Side-chain replacements in a minibinder against a Campylobacter tetratricopeptide repeat protein

The target was a tetratricopeptide repeat protein from Campylobacter: MKKNLGIALFASFLFGYDASDLPWAKKACKQGDSDGCHVLGFLYQEGLGVEQNYQKAVEYYKKACNKNNARACAGLGFAYNAGSGVRQNYFEAFKYFKKACDLKHALGCASVGRLYITGEGVRQDKYMAKEYFGKACDLGEQEWGCDKYRALNR

The starting binder was: SEEELRRRIRRVVFEEARRIAARDPGRRFDPSDLALLAELLLGDLRGLDPSPTPRALRAAVRRILERRR

This is the structural model for those sequences.
């Protein structure tokens, strides 16, 4: 009776993916499911059920992002921003964060806004930063959306 | 170092998310969003002197996560 409730899987999902997600993520990604590829990329990024491997994480994130998985596009933005599995490149980070934002990922929008504030990968532009923080706010992001937007509005 | 701060922030974010979800079963956190939230927080905190204490960082993270719906 509790088998379909998924209490253990539900708790894993609430705290993040873990090693138990590996078999389905591999199968789903092989079958072209972008959510599976995104999860597999995250498992490699964090070393959950597999040896940590940022290069593989990027590979799977690319597969998922090419199928318009917003979270995977944000994951690629993160990878280029931090130099994880790829050489650090703020212009590539901007590109993938912007794609995530276009796909309605709130923290992707916030990340674009941050890059406009710092001038990393794009010319510094507080007007554009305000616009992207506003998009994040509209998508429900308080800390790096609405609060940042209001700070720049003054 | 920035890498040490990044690792510390990420650890606190994931720990606090687990604590909130344990107390409130209806709360859900996407782990990829938590990782990116940690990176955004790193951007706000890098270059501060002094760096936030462990207690201050945990309180800030908890407040940020509680605001997410």
């Amino acid at each position: 009776m509790k088998k379909n409730l998924g209490i253990a899987l539900f708790a894993s999902f609430l705290f993040g993916y873990d090693a138990s997600d590996l078999p389905w993520a591999k199968k789903a990604c092989k079958q072209g499911d972008s959510d599976g590829c995104h999860v597999l990329g995250f498992l490699y990024q964090e070393g959950l059920g597999v040896e940590q491997n940022y290069q593989k994480a990027v590979e799977y994130y690319k597969k998922a992002c090419n199928k318009n998985n917003a979270r995977a596009c944000a994951g690629l933005g993160f990878a280029y921003n931090a130099g994880s599995g790829v050489r650090q490149n703020y212009f590539e980070a901007f590109k993938y964060f912007k794609k995530a934002c276009d796909l309605k990922h709130a923290l992707g929008c916030a990340s674009v806004g941050r890059l406009y504030i710092t001038g990393e990968g794009v010319r510094q532009d507080k007007y554009m930063a305000k616009e992207y923080f506003g998009k994040a706010c509209d998508l429900g992001e308080q800390e790096w959306g609405c609060d940042k937007y209001r700070a720049l509005n003054r | 170092s920035e890498e040490e701060l990044r690792r510390r922030i990420r650890r606190v974010v994931f720990e606090e998310a687990r604590r909130i979800a344990a107390r409130d079963p209806g709360r859900r956190f996407d782990p990829s969003d938590l990782a990116l939230l940690a990176e955004l927080l790193l951007g706000d905190l890098r270059g501060l002197d002094p760096s936030p204490t462990p207690r201050a960082l945990r309180a800030a993270v908890r407040r940020i996560l509680e605001r997410r719906r």

Everything said here about structure and binding came from computational prediction, not measurement.

Mutant 1. We begin with Asp30Thr and Leu37Ala. The binder's Asp30 formed a salt bridge with target Arg71, and its Leu37 lay against target Trp144. With the starting design as parent, the predicted outcome was a loss. Both new residues kept their neighbours, but threonine could not supply the salt bridge, a plausible cause.

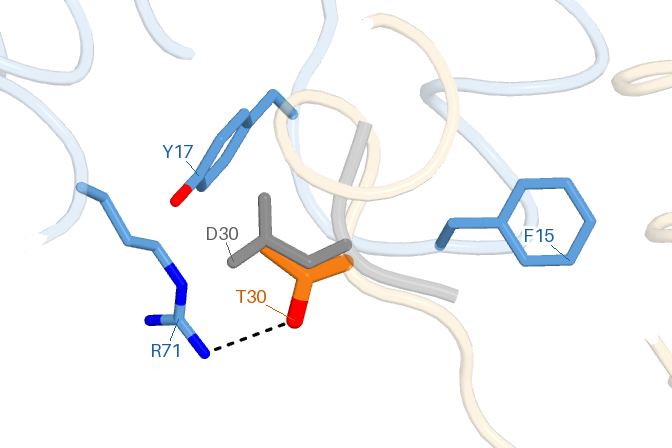
Asp30Thr near target Tyr17 and Arg71, with the old side chain gray, the new one orange and target residues blue, as in all close-ups. These views use one predicted model apiece and draw its polar contacts as dashes; a bond that most other predictions lack is treated as absent in the text.

Mutant 2. Next came Glu39Ala and Ile64Leu. Glu39 touched the target's Phe78 and hydrogen-bonded to its Asn81, while Ile64 rested on target Glu143 and Trp144. This mutant was predicted to perform far worse than the parent. The packing partners remained, but the Asn81 bond disappeared, as did a bridge from binder Arg67 to target Asp147. Either may have mattered.

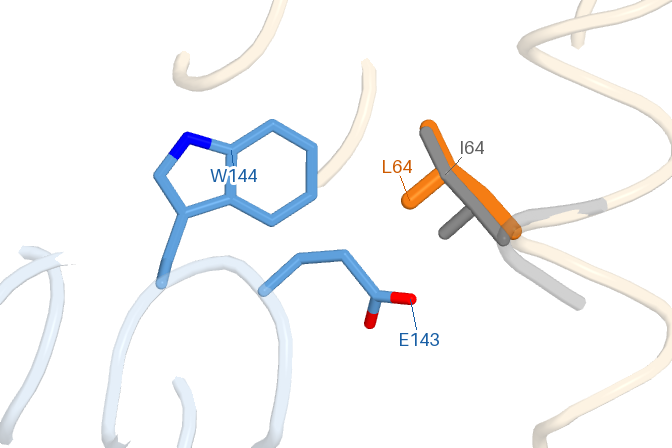
Ile64Leu beside target Glu143 and Trp144.

Mutant 3. Asp33Phe, Glu39Leu and Asp44Gly replaced three acids. Asp33 hydrogen-bonded to target His105, Glu39 to target Asn81, and Asp44 to target Trp144, with a salt bridge to target Lys148 besides. Predicted affinity fell steeply. The binder could not be placed reliably, perhaps because so many polar anchors went at once.

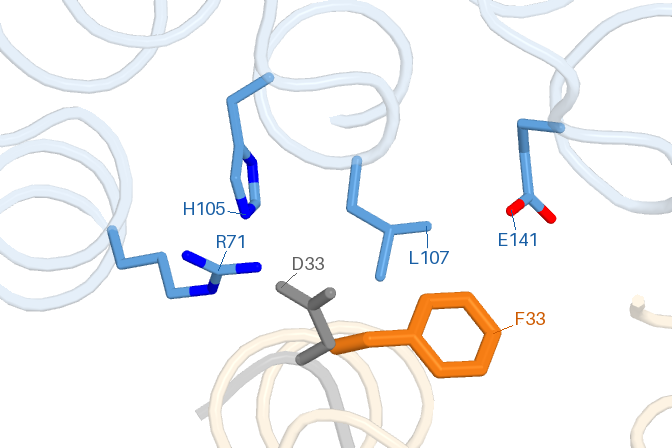
Asp33Phe, overlaid on the parent's pose, with target Arg71, His105 and Leu107.

Mutant 4. Glu39Lys and Asp44Leu changed the partners of the target's Asn81 and Lys148, leaving Asp33 alone. The binding outlook was strongly negative. Again no trustworthy arrangement emerged. Removing two negative charges and adding a positive one may have suited this surface poorly, given the target's nearby Arg114 and Lys148.

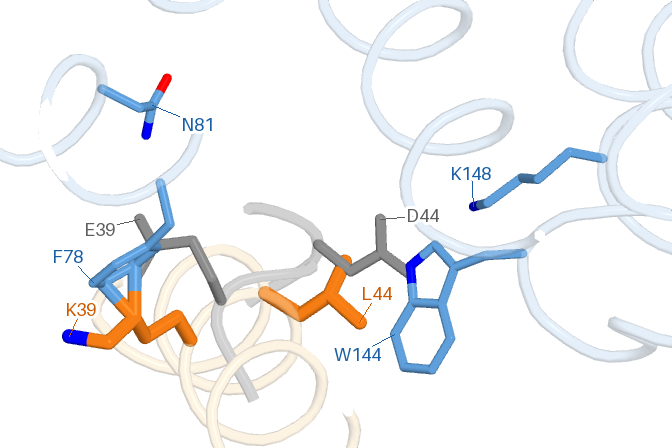
Asp44Leu and Glu39Lys with target Phe78, Asn81, Trp144 and Lys148.

Mutant 5. Leu41Met and Asp44Ser altered two residues that met the target's Trp144, the aspartate also pairing with its Lys148. The computed result was a loss. Serine kept neither the hydrogen bond nor the salt bridge, methionine only grazed the tryptophan, and binder Leu37 and Ile64 lost touch with it. The whole cluster around that ring seemed to loosen.

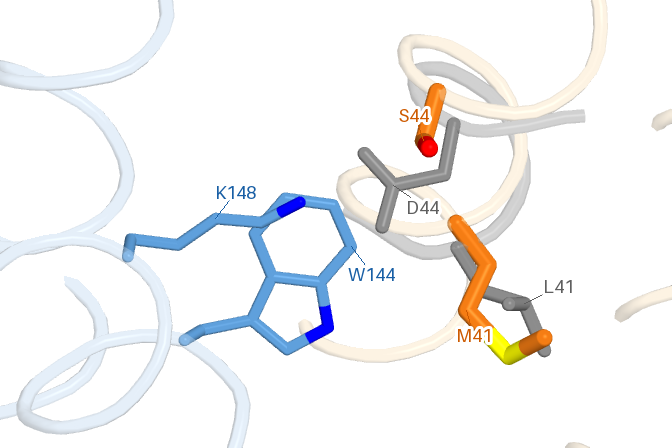
Asp44Ser and Leu41Met near target Trp144 and Lys148.

Mutant 6. Now to the first helix, with Ala17Val and Ala21Gly. Ala17 brushed the target's Phe15, and Ala21 sat against it. The pair was predicted to do worse than the parent. Valine reached target Leu14, but glycine nearly lost Phe15 and, being flexible, may also have weakened the helix.

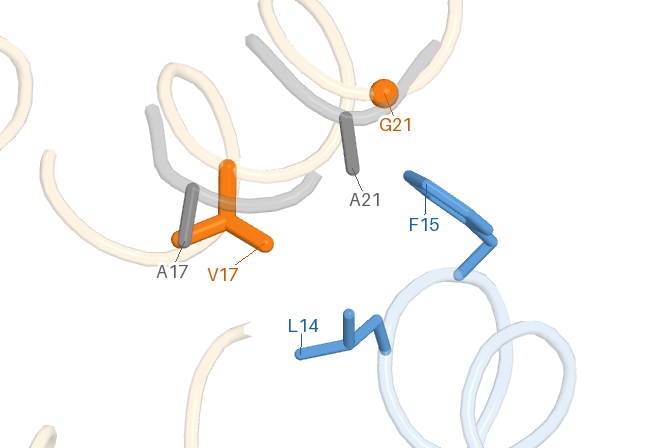
Ala17Val and Ala21Gly beside target Leu14 and Phe15.

Mutant 7. Arg6Met, Arg28Ile and Ile64Leu came together. Arg6 skimmed target Ala82, the loop residue Arg28 lay on target Leu14, and Ile64 met target Glu143 and Trp144. Modelled affinity dropped sharply. Met6 found no lasting partner, and Ile28 shifted to target Phe15 and Gly16. As in mutant 2, binder Arg67 lost target Asp147, casting suspicion on the shared Ile64Leu without isolating it.

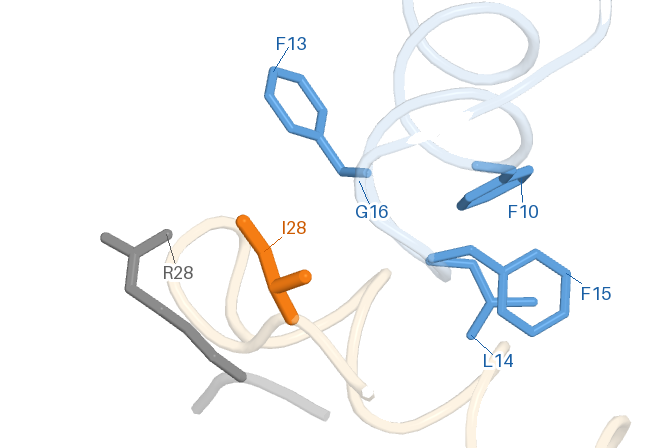
Arg28Ile among target Phe13, Leu14, Phe15 and Gly16.

Mutant 8. Consider Arg46Tyr and Arg67His. Arg46 sat near the like-charged target Arg114, while Arg67, in the third helix, bridged to target Glu143 and Asp147. The outlook for binding was negative. Neither new residue held a contact, so losing the salt bridges probably outweighed any relief from repulsion.

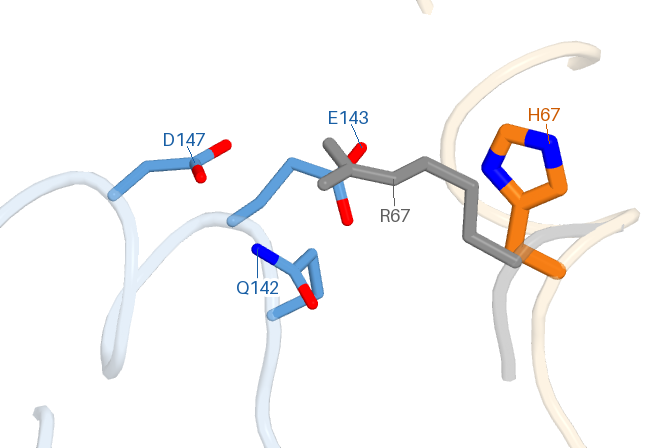
Arg67His facing target Gln142, Glu143 and Asp147.

Mutant 9. Ser32Asn, Leu36Asp and Asp44Glu all lay in the second helix. Ser32 hydrogen-bonded to target His38, Leu36 nestled among target Ala74, Phe78, Phe97 and Leu107, and Asp44 engaged target Trp144 and Lys148. The prediction was a large loss. Asn32 and Glu44 preserved the old polar bonds, but Asp36 put a charge into a hydrophobic pocket, the likeliest cause. Binder Asp33 also lost target His105.

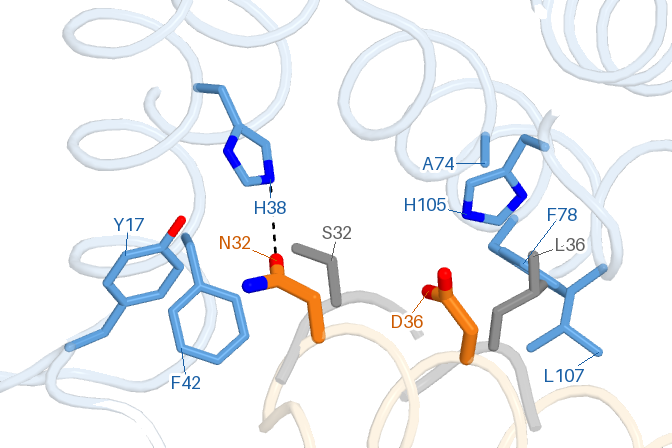
Leu36Asp and Ser32Asn with target His38, Phe42, Phe78 and Leu107.

Mutant 10. Ala21His and Leu37Met replaced residues touching the target's Phe15 and Trp144, respectively. This mutant was predicted to outperform the parent, and it became the new parent. His21 met target Leu14, while Met37 kept Trp144 and added target Leu107. The longer side chain may have filled that space better, though the histidine could share the credit.

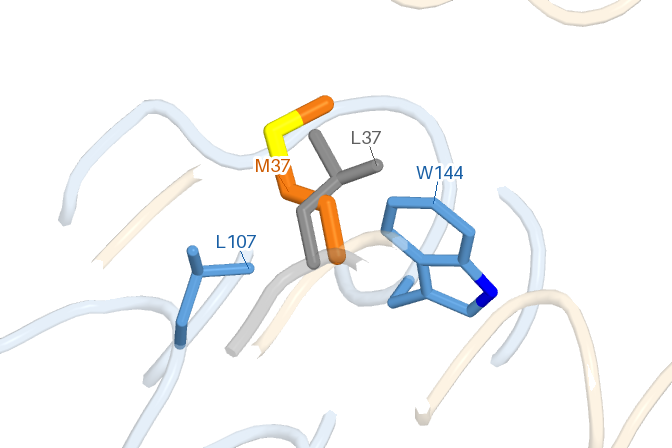
Leu37Met with target Leu107 and Trp144.

Mutant 11. Then came Leu36Tyr, Met37Gln and Arg68Ser. Leu36 touched target Phe97 and Leu107, Met37 touched target Leu107 and Trp144, and Arg68 paired with target Glu141. Predicted affinity climbed, and all three were carried into the new parent. Tyr36 lay against the target's Ala74, Gly75, Phe78 and His105 and hydrogen-bonded to its backbone at Arg71 and Gly75. Gln37 hydrogen-bonded to Trp144. Together these apparently outweighed the salt bridge that Ser68 gave up.

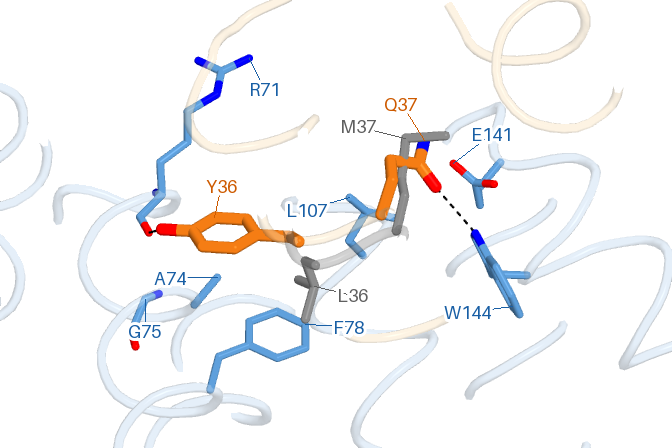
Leu36Tyr and Met37Gln among target Arg71, Gly75, Phe78, Leu107 and Trp144.

Mutant 12. Arg28Phe and Arg67Val exchanged two arginines. The first brushed target Phe13 and Leu14, and the second bridged to target Glu143 and Asp147. The binding forecast was unfavourable. Phe28 settled on Phe13, but Val67 retained only target Gln142. As with histidine earlier, the missing positive charge probably hurt.

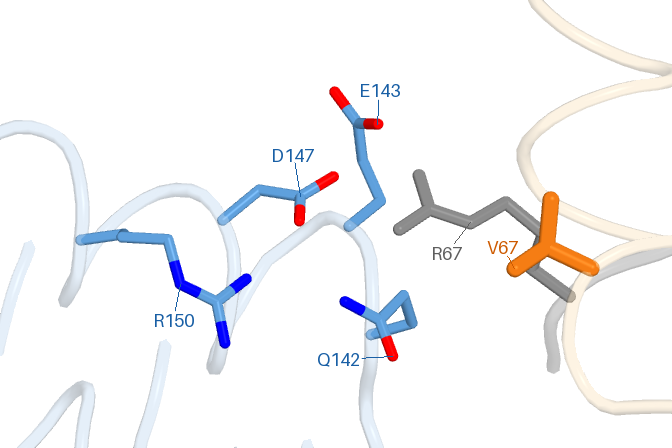
Arg67Val near target Gln142, Glu143, Asp147 and Arg150.

Mutant 13. Arg18Lys changed a neighbour of target Leu14, and Tyr36Phe removed the hydroxyl that bonded to the target's backbone. Against the parent, the computed outcome was a wash, and the parent stayed. Lys18 added target Phe10. Phe36 lost the hydrogen bonds but kept the ring's contacts and gained target Leu107, suggesting that the ring mattered more than the hydroxyl.

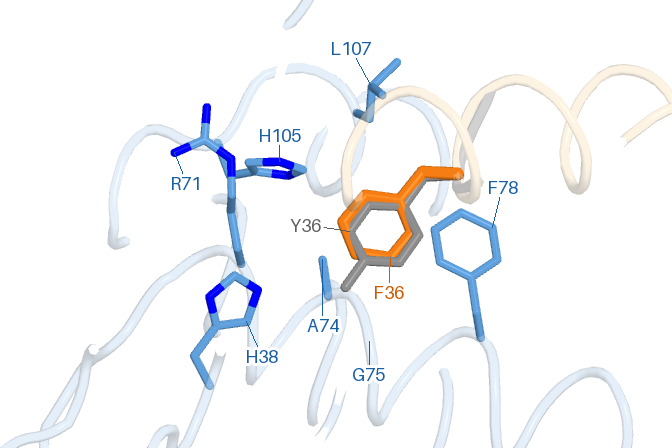
Tyr36Phe among target Ala74, Gly75, Phe78, His105 and Leu107.

Mutant 14. Next were Leu41Ile, Arg46Trp and Arg63Met. Leu41 rested on target Trp144, Arg46 grazed target Tyr90, and Arg63 now bridged to target Glu143 and Asp147. The mutant was predicted to fare worse than the parent. Ile41 kept Trp144, but the other two held nothing, so this acidic patch again seemed to need a positive partner.

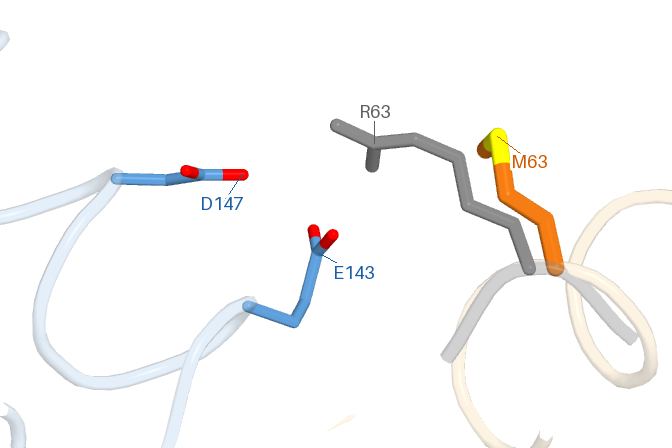
Arg63Met facing target Glu143 and Asp147.

Mutant 15. Phe14Tyr and Asp33Glu were both conservative replacements. Phe14 lay on target Phe10 and Phe15, while Asp33 bridged to target Arg71 and hydrogen-bonded to target His105. Modelled affinity was roughly preserved, and neither was carried forward. Glutamate kept both polar links, which may explain the tolerance. Tyr14 only skimmed target Phe42 and Glu46, with little apparent cost.

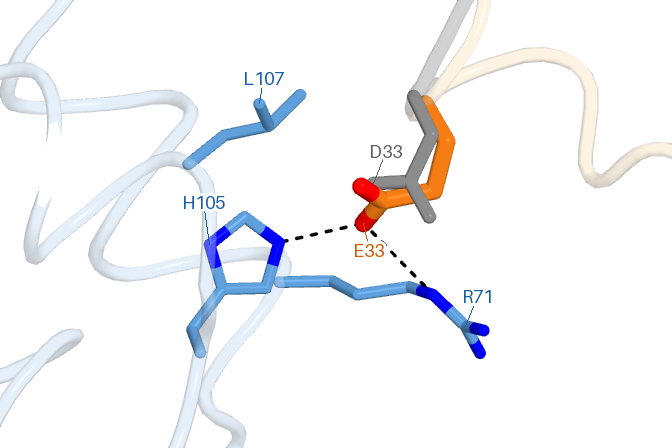
Asp33Glu with target Arg71, His105 and Leu107.

Mutant 16. Phe29Trp enlarged a loop residue that lightly touched target Leu14 and Phe15, and Tyr36Leu restored the original residue in the pocket by target Phe78. The outlook for binding was negative. Trp29 remained peripheral, while Leu36 lacked the backbone bonds and the contacts with target Gly75 and His105. Since phenylalanine had been tolerated, losing the ring was the likelier explanation.

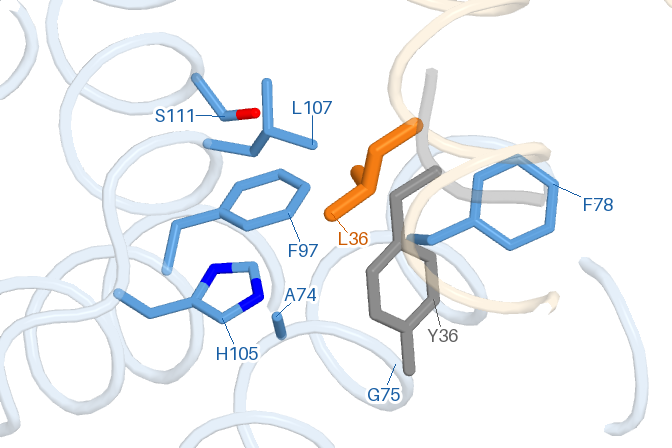
Tyr36Leu among target Ala74, Gly75, Phe78, Phe97 and His105.

Mutant 17. Ala17Pro, Ser32Phe and Asp33Asn came together. Ala17 brushed target Phe15, Ser32 hydrogen-bonded to target Tyr17 and His38, and Asp33 engaged target Arg71 and His105. The predicted outcome was a heavy loss. Phe32 traded its hydrogen bonds for packing, and Asn33 kept His105 but lost the salt bridge. Proline gained hydrophobic contacts yet may have distorted the first helix, so any of the three could have contributed.

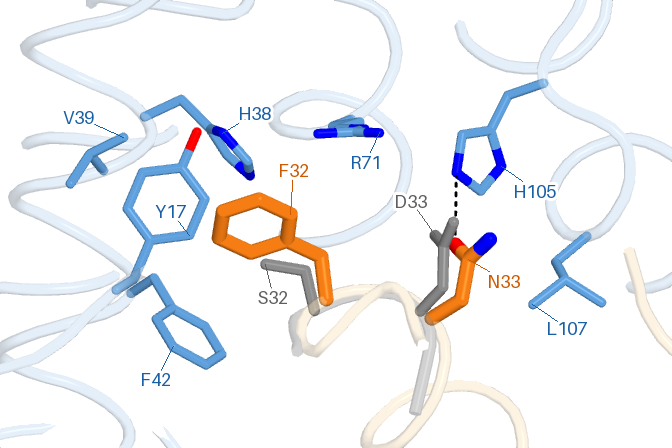
Ser32Phe and Asp33Asn near target Tyr17, His38, Phe42, Arg71 and His105.

Mutant 18. Ala35Pro, Leu40Gln and Leu41Ala altered the second helix. Ala35 skimmed target Phe42, Gln45 and Glu46. Leu40 sat among target Phe78, Leu107, Arg114 and Trp144, and Leu41 also met that tryptophan. This mutant was predicted to perform far worse than the parent. No dependable complex was obtained, plausibly because proline disrupted the main binding helix while two hydrophobic contacts were weakened.

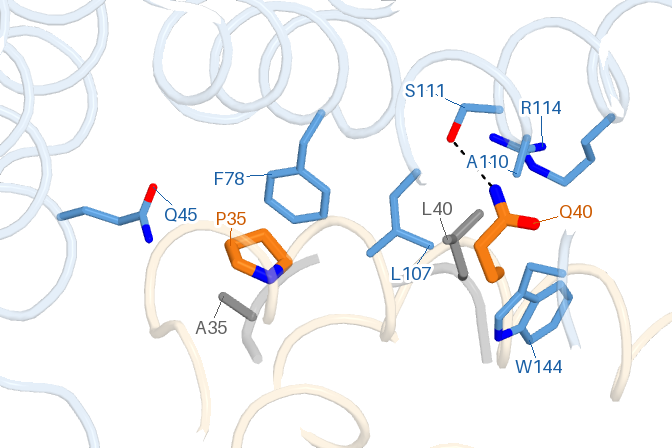
Leu40Gln and Ala35Pro with target Gln45, Phe78, Leu107, Arg114 and Trp144.

The best design was therefore mutant 11, carrying Ala21His, Leu36Tyr, Leu37Gln and Arg68Ser. It was predicted to bind far better than the starting design, with a confidently modelled interface.

Its sequence was: SEEELRRRIRRVVFEEARRIHARDPGRRFDPSDLAYQAELLLGDLRGLDPSPTPRALRAAVRRILERSR

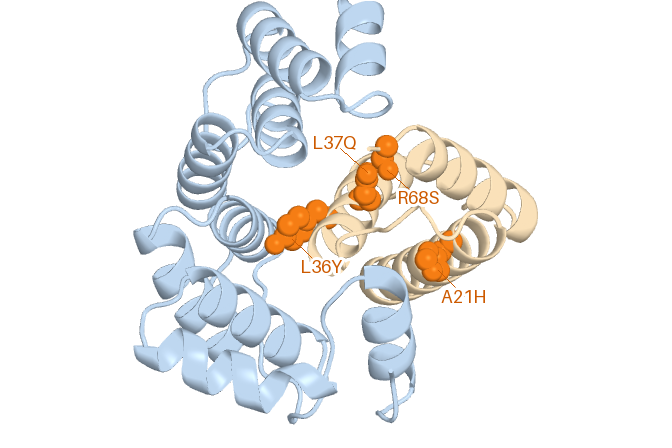
The final complex, with the target pale blue, the binder pale orange and side chains that differ from the start as orange spheres.

So what did this target want? Replacements always came in groups, so these preferences are inferences. The predictions favoured an interface carried by the binder's second helix, with an aromatic ring at position 36 beside target Gly75, Phe78 and His105. They favoured methionine or glutamine at 37, spanning target Leu107 and Trp144, and the original Leu40, Leu41 and Ile64 around that tryptophan.

Around this core, they favoured complementary polar groups: acids at binder positions 30 and 33 for target Arg71, a small hydrogen-bonding serine at 32 for target Tyr17 and His38, and aspartate at 44 for target Arg114 and Lys148. Arginines at 63 and 67 suited target Glu143 and Asp147. Glu39 also seemed worth keeping, although its final contact with target Phe78 did not explain why.

The predictions argued against putting a charge at position 36, stripping away those acids or arginines, and introducing proline or glycine into the binder's helices.